Mutating a minibinder against Leptopilina protein C10

The starting design is a helical, 94-residue minibinder that lies against protein C10 from Leptopilina. All structures and binding effects described here are computed, not measured.

Target sequence: MTTFSCTPESAKAILTDVLAALNAPENIQKMSVAKENSGNEMLKMMQFVFPIVTQIQMEVLRKYGFPEGREGTVQFAQLIRTLEREDSEILRLHNQVRQHFLPHIPVDTSAEASL

Starting binder sequence: SSVEELLDEMFDPLEEIVASPELRAILRRIRREFRQVLREERGNPRALERFVRRSAPLMRDVFLLLLPDEERVPFLRAFRRGVRRIIRELRRQQ

This is the structural model for those sequences.
Amino acid sequence: MTTFSCTPESAKAILTDVLAALNAPENIQKMSVAKENSGNEMLKMMQFVFPIVTQIQMEVLRKYGFPEGREGTVQFAQLIRTLEREDSEILRLHNQVRQHFLPHIPVDTSAEASL
Amino acid sequence: SSVEELLDEMFDPLEEIVASPELRAILRRIRREFRQVLREERGNPRALERFVRRSAPLMRDVFLLLLPDEERVPFLRAFRRGVRRIIRELRRQQ
């Protein structure tokens, strides 16, 4: 399977497709049940929620030629982190995807992070 | 306890390696959860070993996905060392 290379526009399209899949009603329901089973425990979120989110993302990424499984997911994350440094819309979309992986945690450790 | 000390010796460098405030906050929550389990299973090193062996791969996989490239190798090195030391001590207590 060939590595997908992409422009900022392609990255936005892929992120939009990932978000659409994550926000589909059936997937929202699966993640909601998993989040309830996890309570407020981060380790349980990693056990119950993370695999569901990762699987949904992997299924979308296959359509764009990323390698199967974890390798493709890591390649995509690396690509997006590079592009988001230069493109605020990519950063915004990526943050929305990230919220599905783990609960939102207020940033509290540096001057840039104060709210 | 000596396991609590090893936990701190693992998480201290991990929190220094990770630059992202979001990821650092997640590390702090995980650290609190590990400490809580250590208190709940005090005197039960077999149960603690099962907990660590189950939880460590989950942490590894999440952070491999979320960390920027330059942080991955240092994180994994410190993480693997810390987990091995904790499991070794828990097995010694059995």

Binder helix 2 covers target M42, L43 and M46 with I26, I30 and F34, while its E33 hydrogen-bonds to the target backbone. On helix 3, V62 and L65 meet target F50, and D61 forms a salt bridge with target R70. The backbone of binder residues 65 to 67 accepts hydrogen bonds from target R81, and helix 4 rests on target Q78. Each variant is made from, and compared with, the baseline: the best design so far, initially this one.

1. E22R leaves predicted binding about the same. E22, on binder helix 2, has no steady target contact, and the arginine only grazes target I105 and V107, probably too lightly to matter. The baseline stays.

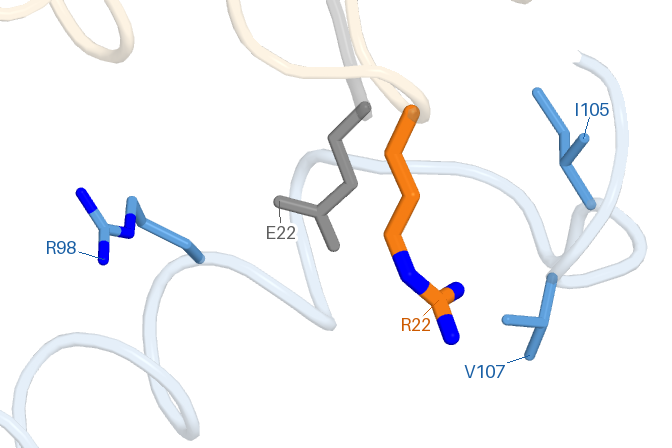
E22R near target R98, I105 and V107, with the old side chain gray, the new one orange and target residues blue. Each close-up shows one of several predicted models, with close polar atoms joined by dashes; the text goes by what most predictions agree on, which may be fewer bonds.

2. E22K with E33F is expected to be a much weaker binder, and no reliable bound arrangement emerges. In the baseline, helix 2 residue E33 lies against target E41, M42 and L43 and hydrogen-bonds to the backbone of M42 and L43. Phenylalanine's side chain cannot make those bonds, a plausible cause, though E22K may contribute. Neither is kept.

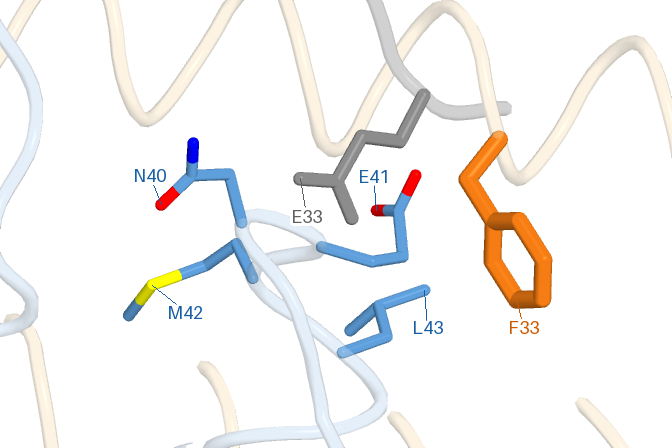
E33F with target N40, E41, M42 and L43.

3. L67Y is predicted to weaken binding and is dropped. In the loop after binder helix 3, tyrosine reaches target R98, but the backbone hydrogen bonds from positions 65 and 67 to target R81 disappear. Fitting the ring may shift the loop.

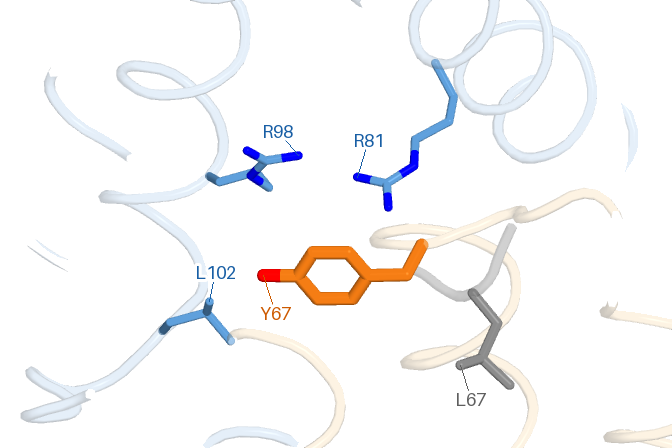
L67Y with target R81, R98 and L102.

4. With L67F, computed binding goes down, so leucine stays. The backbone bond to target R81 survives, suggesting that its loss is not the whole explanation for tyrosine. Binder M59 gains contact with target M46 while binder F34 leaves target L43, hinting that a ring here disturbs packing farther away.

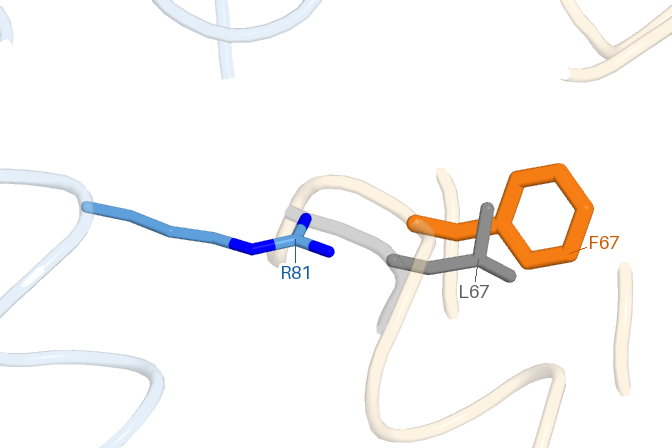
L67F beside target R81.

5. L67M makes no appreciable difference to predicted binding and is not adopted. The loop keeps its backbone bond to target R81. Flexible, nonpolar methionine seems to stand in for leucine more easily than the rings do.

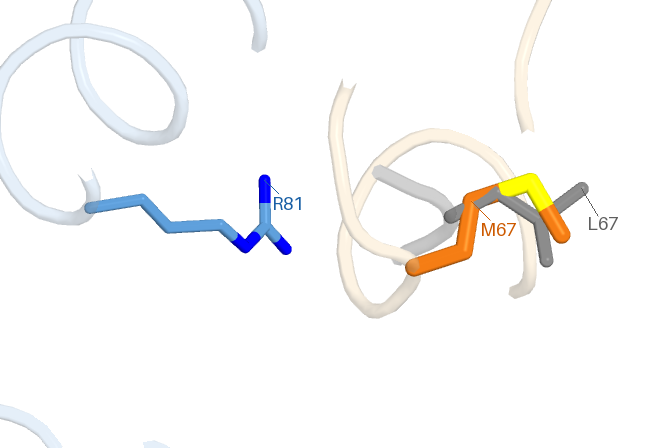
L67M beside target R81.

6. For L67D, predicted binding is much weaker, and the binder has no dependable placement on the target. Although target R81 is nearby, leucine's bond to it uses only the backbone. Taken together, the substitutions suggest that the loop needs a nonpolar, nonaromatic side chain here. L67 remains.

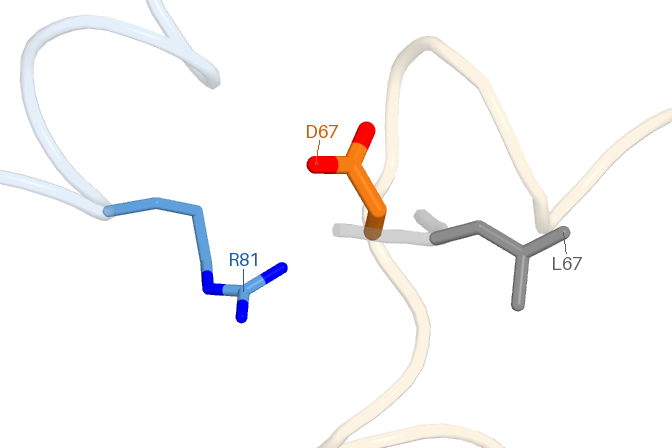
L67D and target R81.

7. E33I with L65I is predicted to weaken binding greatly, and both are discarded. I33 still touches target M42 and L43 but cannot hydrogen-bond to their backbone. On helix 3, I65 keeps target F50 and T73 and adds R70, but loses V74, F101 and the backbone bond to R81. Binder R29 also loses its bond to target N40. Either mutation could be responsible.

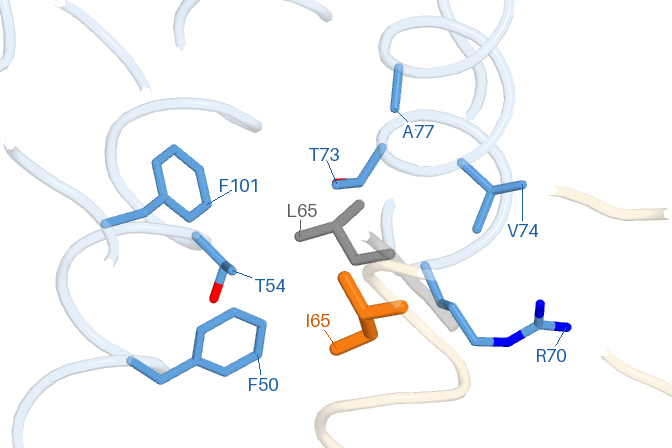
L65I among target F50, R70, T73, V74 and F101.

8. S20E is expected to be a stronger binder and becomes the baseline. The serine, in the loop before binder helix 2, has no lasting target contact, whereas glutamate forms salt bridges with target R81 and R98. That charge pairing apparently outweighs the loss of the backbone bonds from binder L65 and L67 to R81, and of L65's contact with target F101.

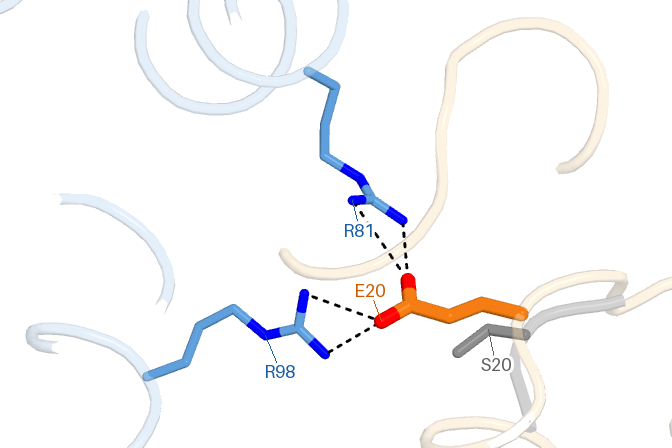
S20E with target R81 and R98.

9. Computed binding goes down with R72Q, which is not retained. On binder helix 4, arginine rests against target Q78, while glutamine only brushes V74 and Q78. Binder E20 also loses its salt bridge to target R81, so the longer side chain may help hold this region in position.

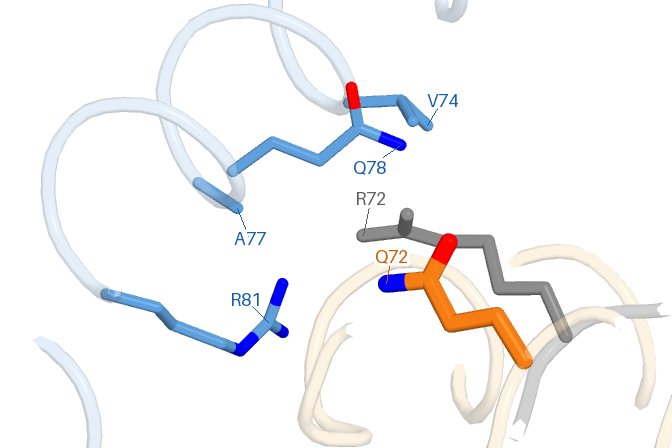
R72Q near target V74, Q78 and R81.

10. I30V with D69P is predicted to strengthen binding, and both enter the baseline. On helix 2, the smaller valine keeps target M42 and M46 but gives up L43. At the start of helix 4, proline settles against target Q78, which aspartate hardly reaches in the preceding baseline. Proline may also stiffen the helix's first turn, but the two contributions are not separated.

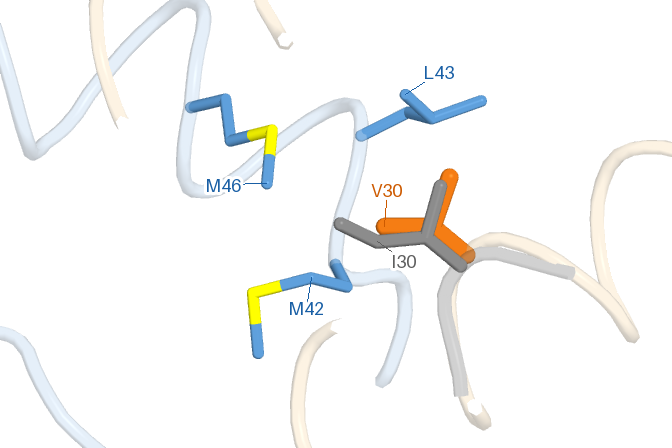
I30V with target M42, L43 and M46.

11. Predicted binding is essentially unchanged by F63Y, so F63 stays. Either ring on binder helix 3 only skims target M46, and the hydroxyl finds no target partner. New contacts from binder A25 to target I105 and binder D61 to target R70 bring no evident benefit.

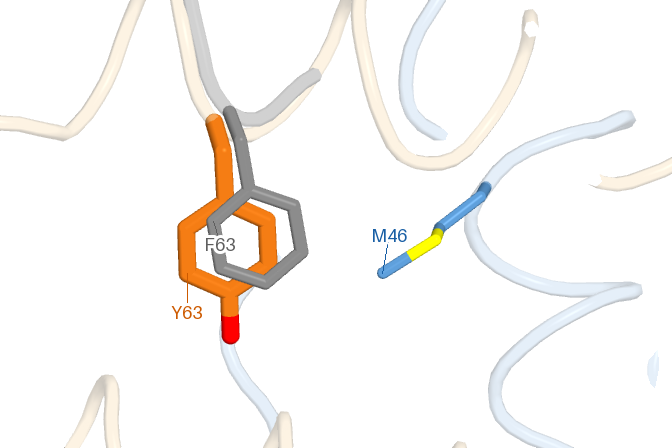
F63Y near target M46.

12. R72D is expected to be a much weaker binder and is set aside. Aspartate hydrogen-bonds to target Q78 in place of arginine's packing, and binder I26 loses contact with target P103. These changes hardly explain so large an effect. As with glutamine, the loss of arginine's length or charge may matter, perhaps within the binder itself.

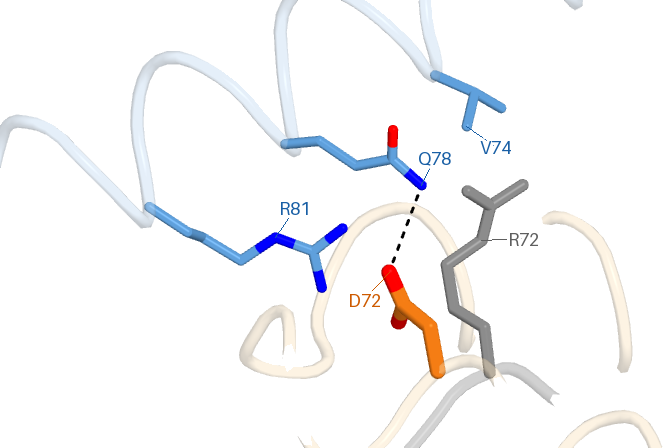
R72D with target V74, Q78 and R81.

13. R54S leaves computed binding roughly level and is not carried forward. Serine on binder helix 3 loses arginine's hydrogen bond to target Q47 and makes no other steady contact, suggesting that this bond contributes little.

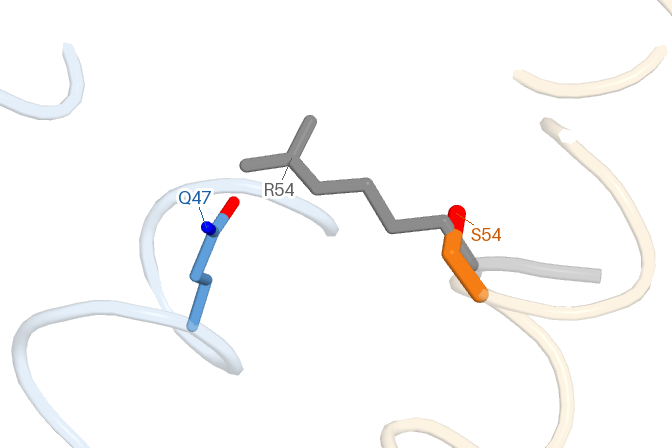
R54S near target Q47.

14. For E20Q with E70Y, predicted binding is weaker, and both glutamates stay. Neutral Q20 offers a hydrogen bond to target R81 in place of salt bridges to R81 and R98. On helix 4, Y70 abandons a salt bridge to target R85 and finds no regular partner. Lost charge pairing is a likely cause, though its division between the sites is unknown.

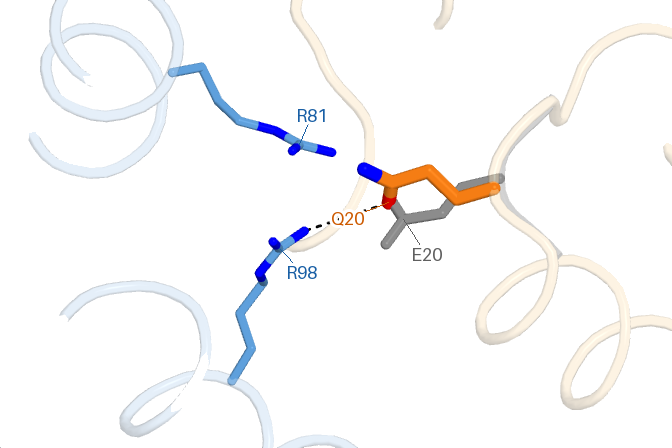
E20Q with target R81 and R98.

15. E20S with P69D, restoring two starting residues, is predicted to weaken binding. The salt bridges to target R81 and R98 vanish, and position 69 retains only a glancing contact with target Q78. Binder L65 regains target F101, apparently without compensating. The result fits the value of E20 but does not isolate that of P69. Both remain in the baseline.

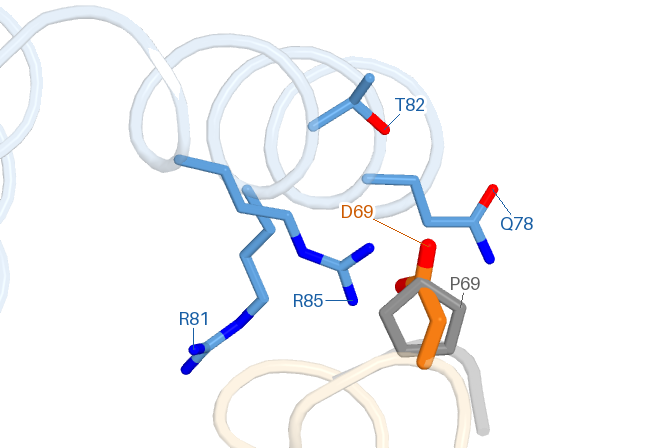
P69D near target Q78, R81 and R85.

16. E22D with L65V has little effect on predicted binding, and the baseline is unchanged. Position 22 loses only faint contacts with target R98 and L102. V65 keeps target F50 and T73 and trades V74 for F101, while binder P69 gains target R81. This tolerance of a branched residue at 65 points toward E33I in variant 7, although valine is not isoleucine.

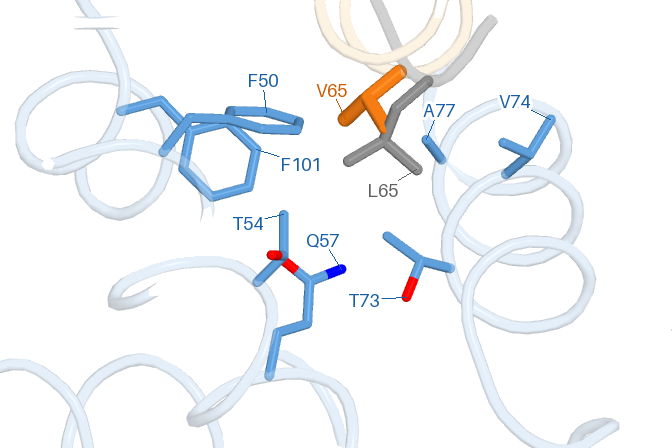
L65V among target F50, T73, V74 and F101.

17. Computed binding goes down for V30M with V62F, and neither is kept. M30 touches target M42 and M46 just as valine does. On helix 3, F62 keeps target M46 and F50 but loses F101, and binder S55 leaves target L43. One or both larger side chains may crowd this nonpolar patch.

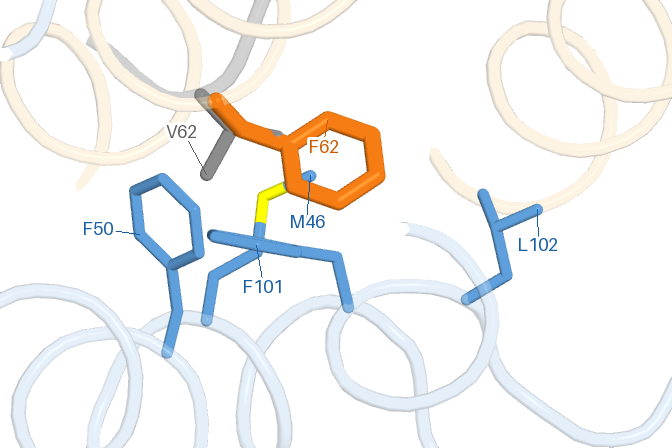
V62F with target M46, F50, F101 and L102.

18. With L64E, predicted binding is stronger, and this variant becomes the baseline. Leucine on binder helix 3 scarcely meets target Q78, whereas glutamate forms a salt bridge with target R70 and lies against V74. Binder D61 adds packing and a backbone bond to R70, binder L58 reaches target M46, and binder R60 no longer sits close to R70. Better charge matching around that arginine probably helps.

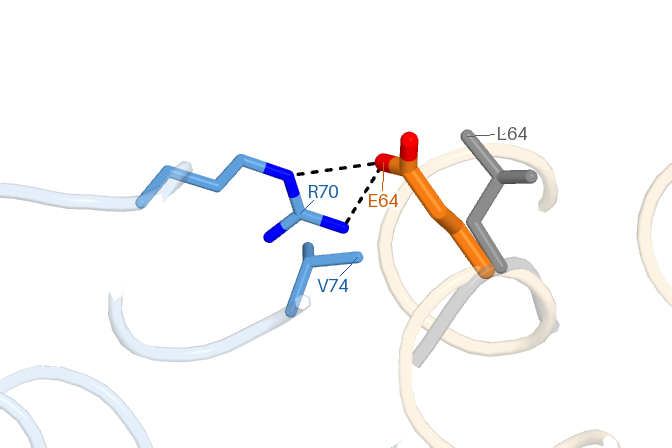
L64E with target R70 and V74.

19. L23Y is expected to be a weaker binder and is not adopted. Leucine on binder helix 2 lightly touches target R81, R98 and L102. Tyrosine hydrogen-bonds to R98 and presses against L102, while binder P69 loses target R81. The added contacts do not explain the decline, though the ring might crowd the region around binder E20.

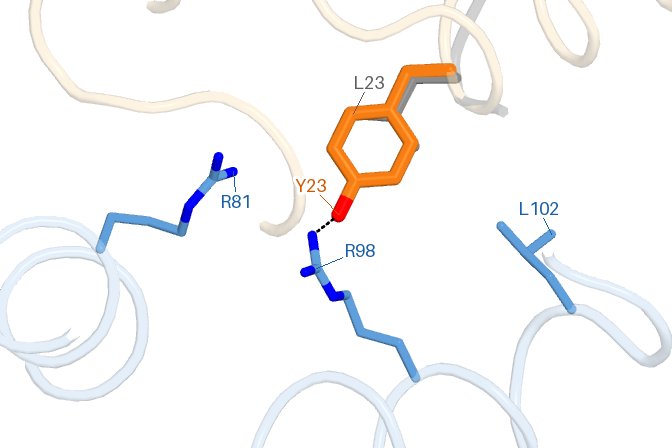
L23Y with target R81, R98 and L102.

The best design overall is variant 18, carrying S20E, I30V, L64E and D69P. Its predicted binding is much stronger than the starting design's, and its interface is modelled with confidence.

Final binder sequence: SSVEELLDEMFDPLEEIVAEPELRAILRRVRREFRQVLREERGNPRALERFVRRSAPLMRDVFELLLPPEERVPFLRAFRRGVRRIIRELRRQQ

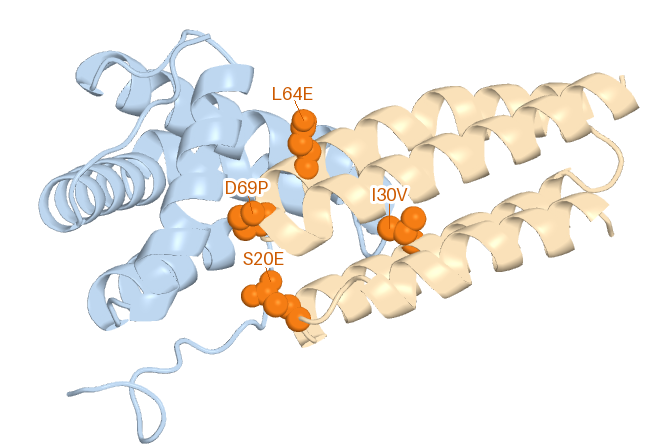
The final complex, with the target pale blue, the binder pale orange and side chains that differ from the start as orange spheres.

The predictions favor a binder that covers C10's nonpolar patch and supplies acidic partners to the surrounding arginines. Binder I26, V30, F34, F51, L58, V62, L65 and L66 cover target M42, L43, M46, F50, F101 and L102. Modest aliphatic side chains suit positions 30, 62 and 65, and enlarging 30 and 62 together is disfavored.

The clearest predicted gains come from glutamate at 20, facing target R81 and R98, and at 64, joining binder D61 at target R70. Binder E70 pairs with target R85, and E33 caps the target backbone at M42 and L43. Both appear worth keeping, although each is replaced only alongside another mutation. P69 against target Q78 is favored in combination with V30.

Acid is not favored everywhere: position 72 prefers arginine to glutamine or aspartate, and position 67 prefers leucine or methionine to aspartate. The predictions also argue against aromatic rings at 67 and tyrosine at 23, while positions 22, 54 and 63 each accept a substitution with little change.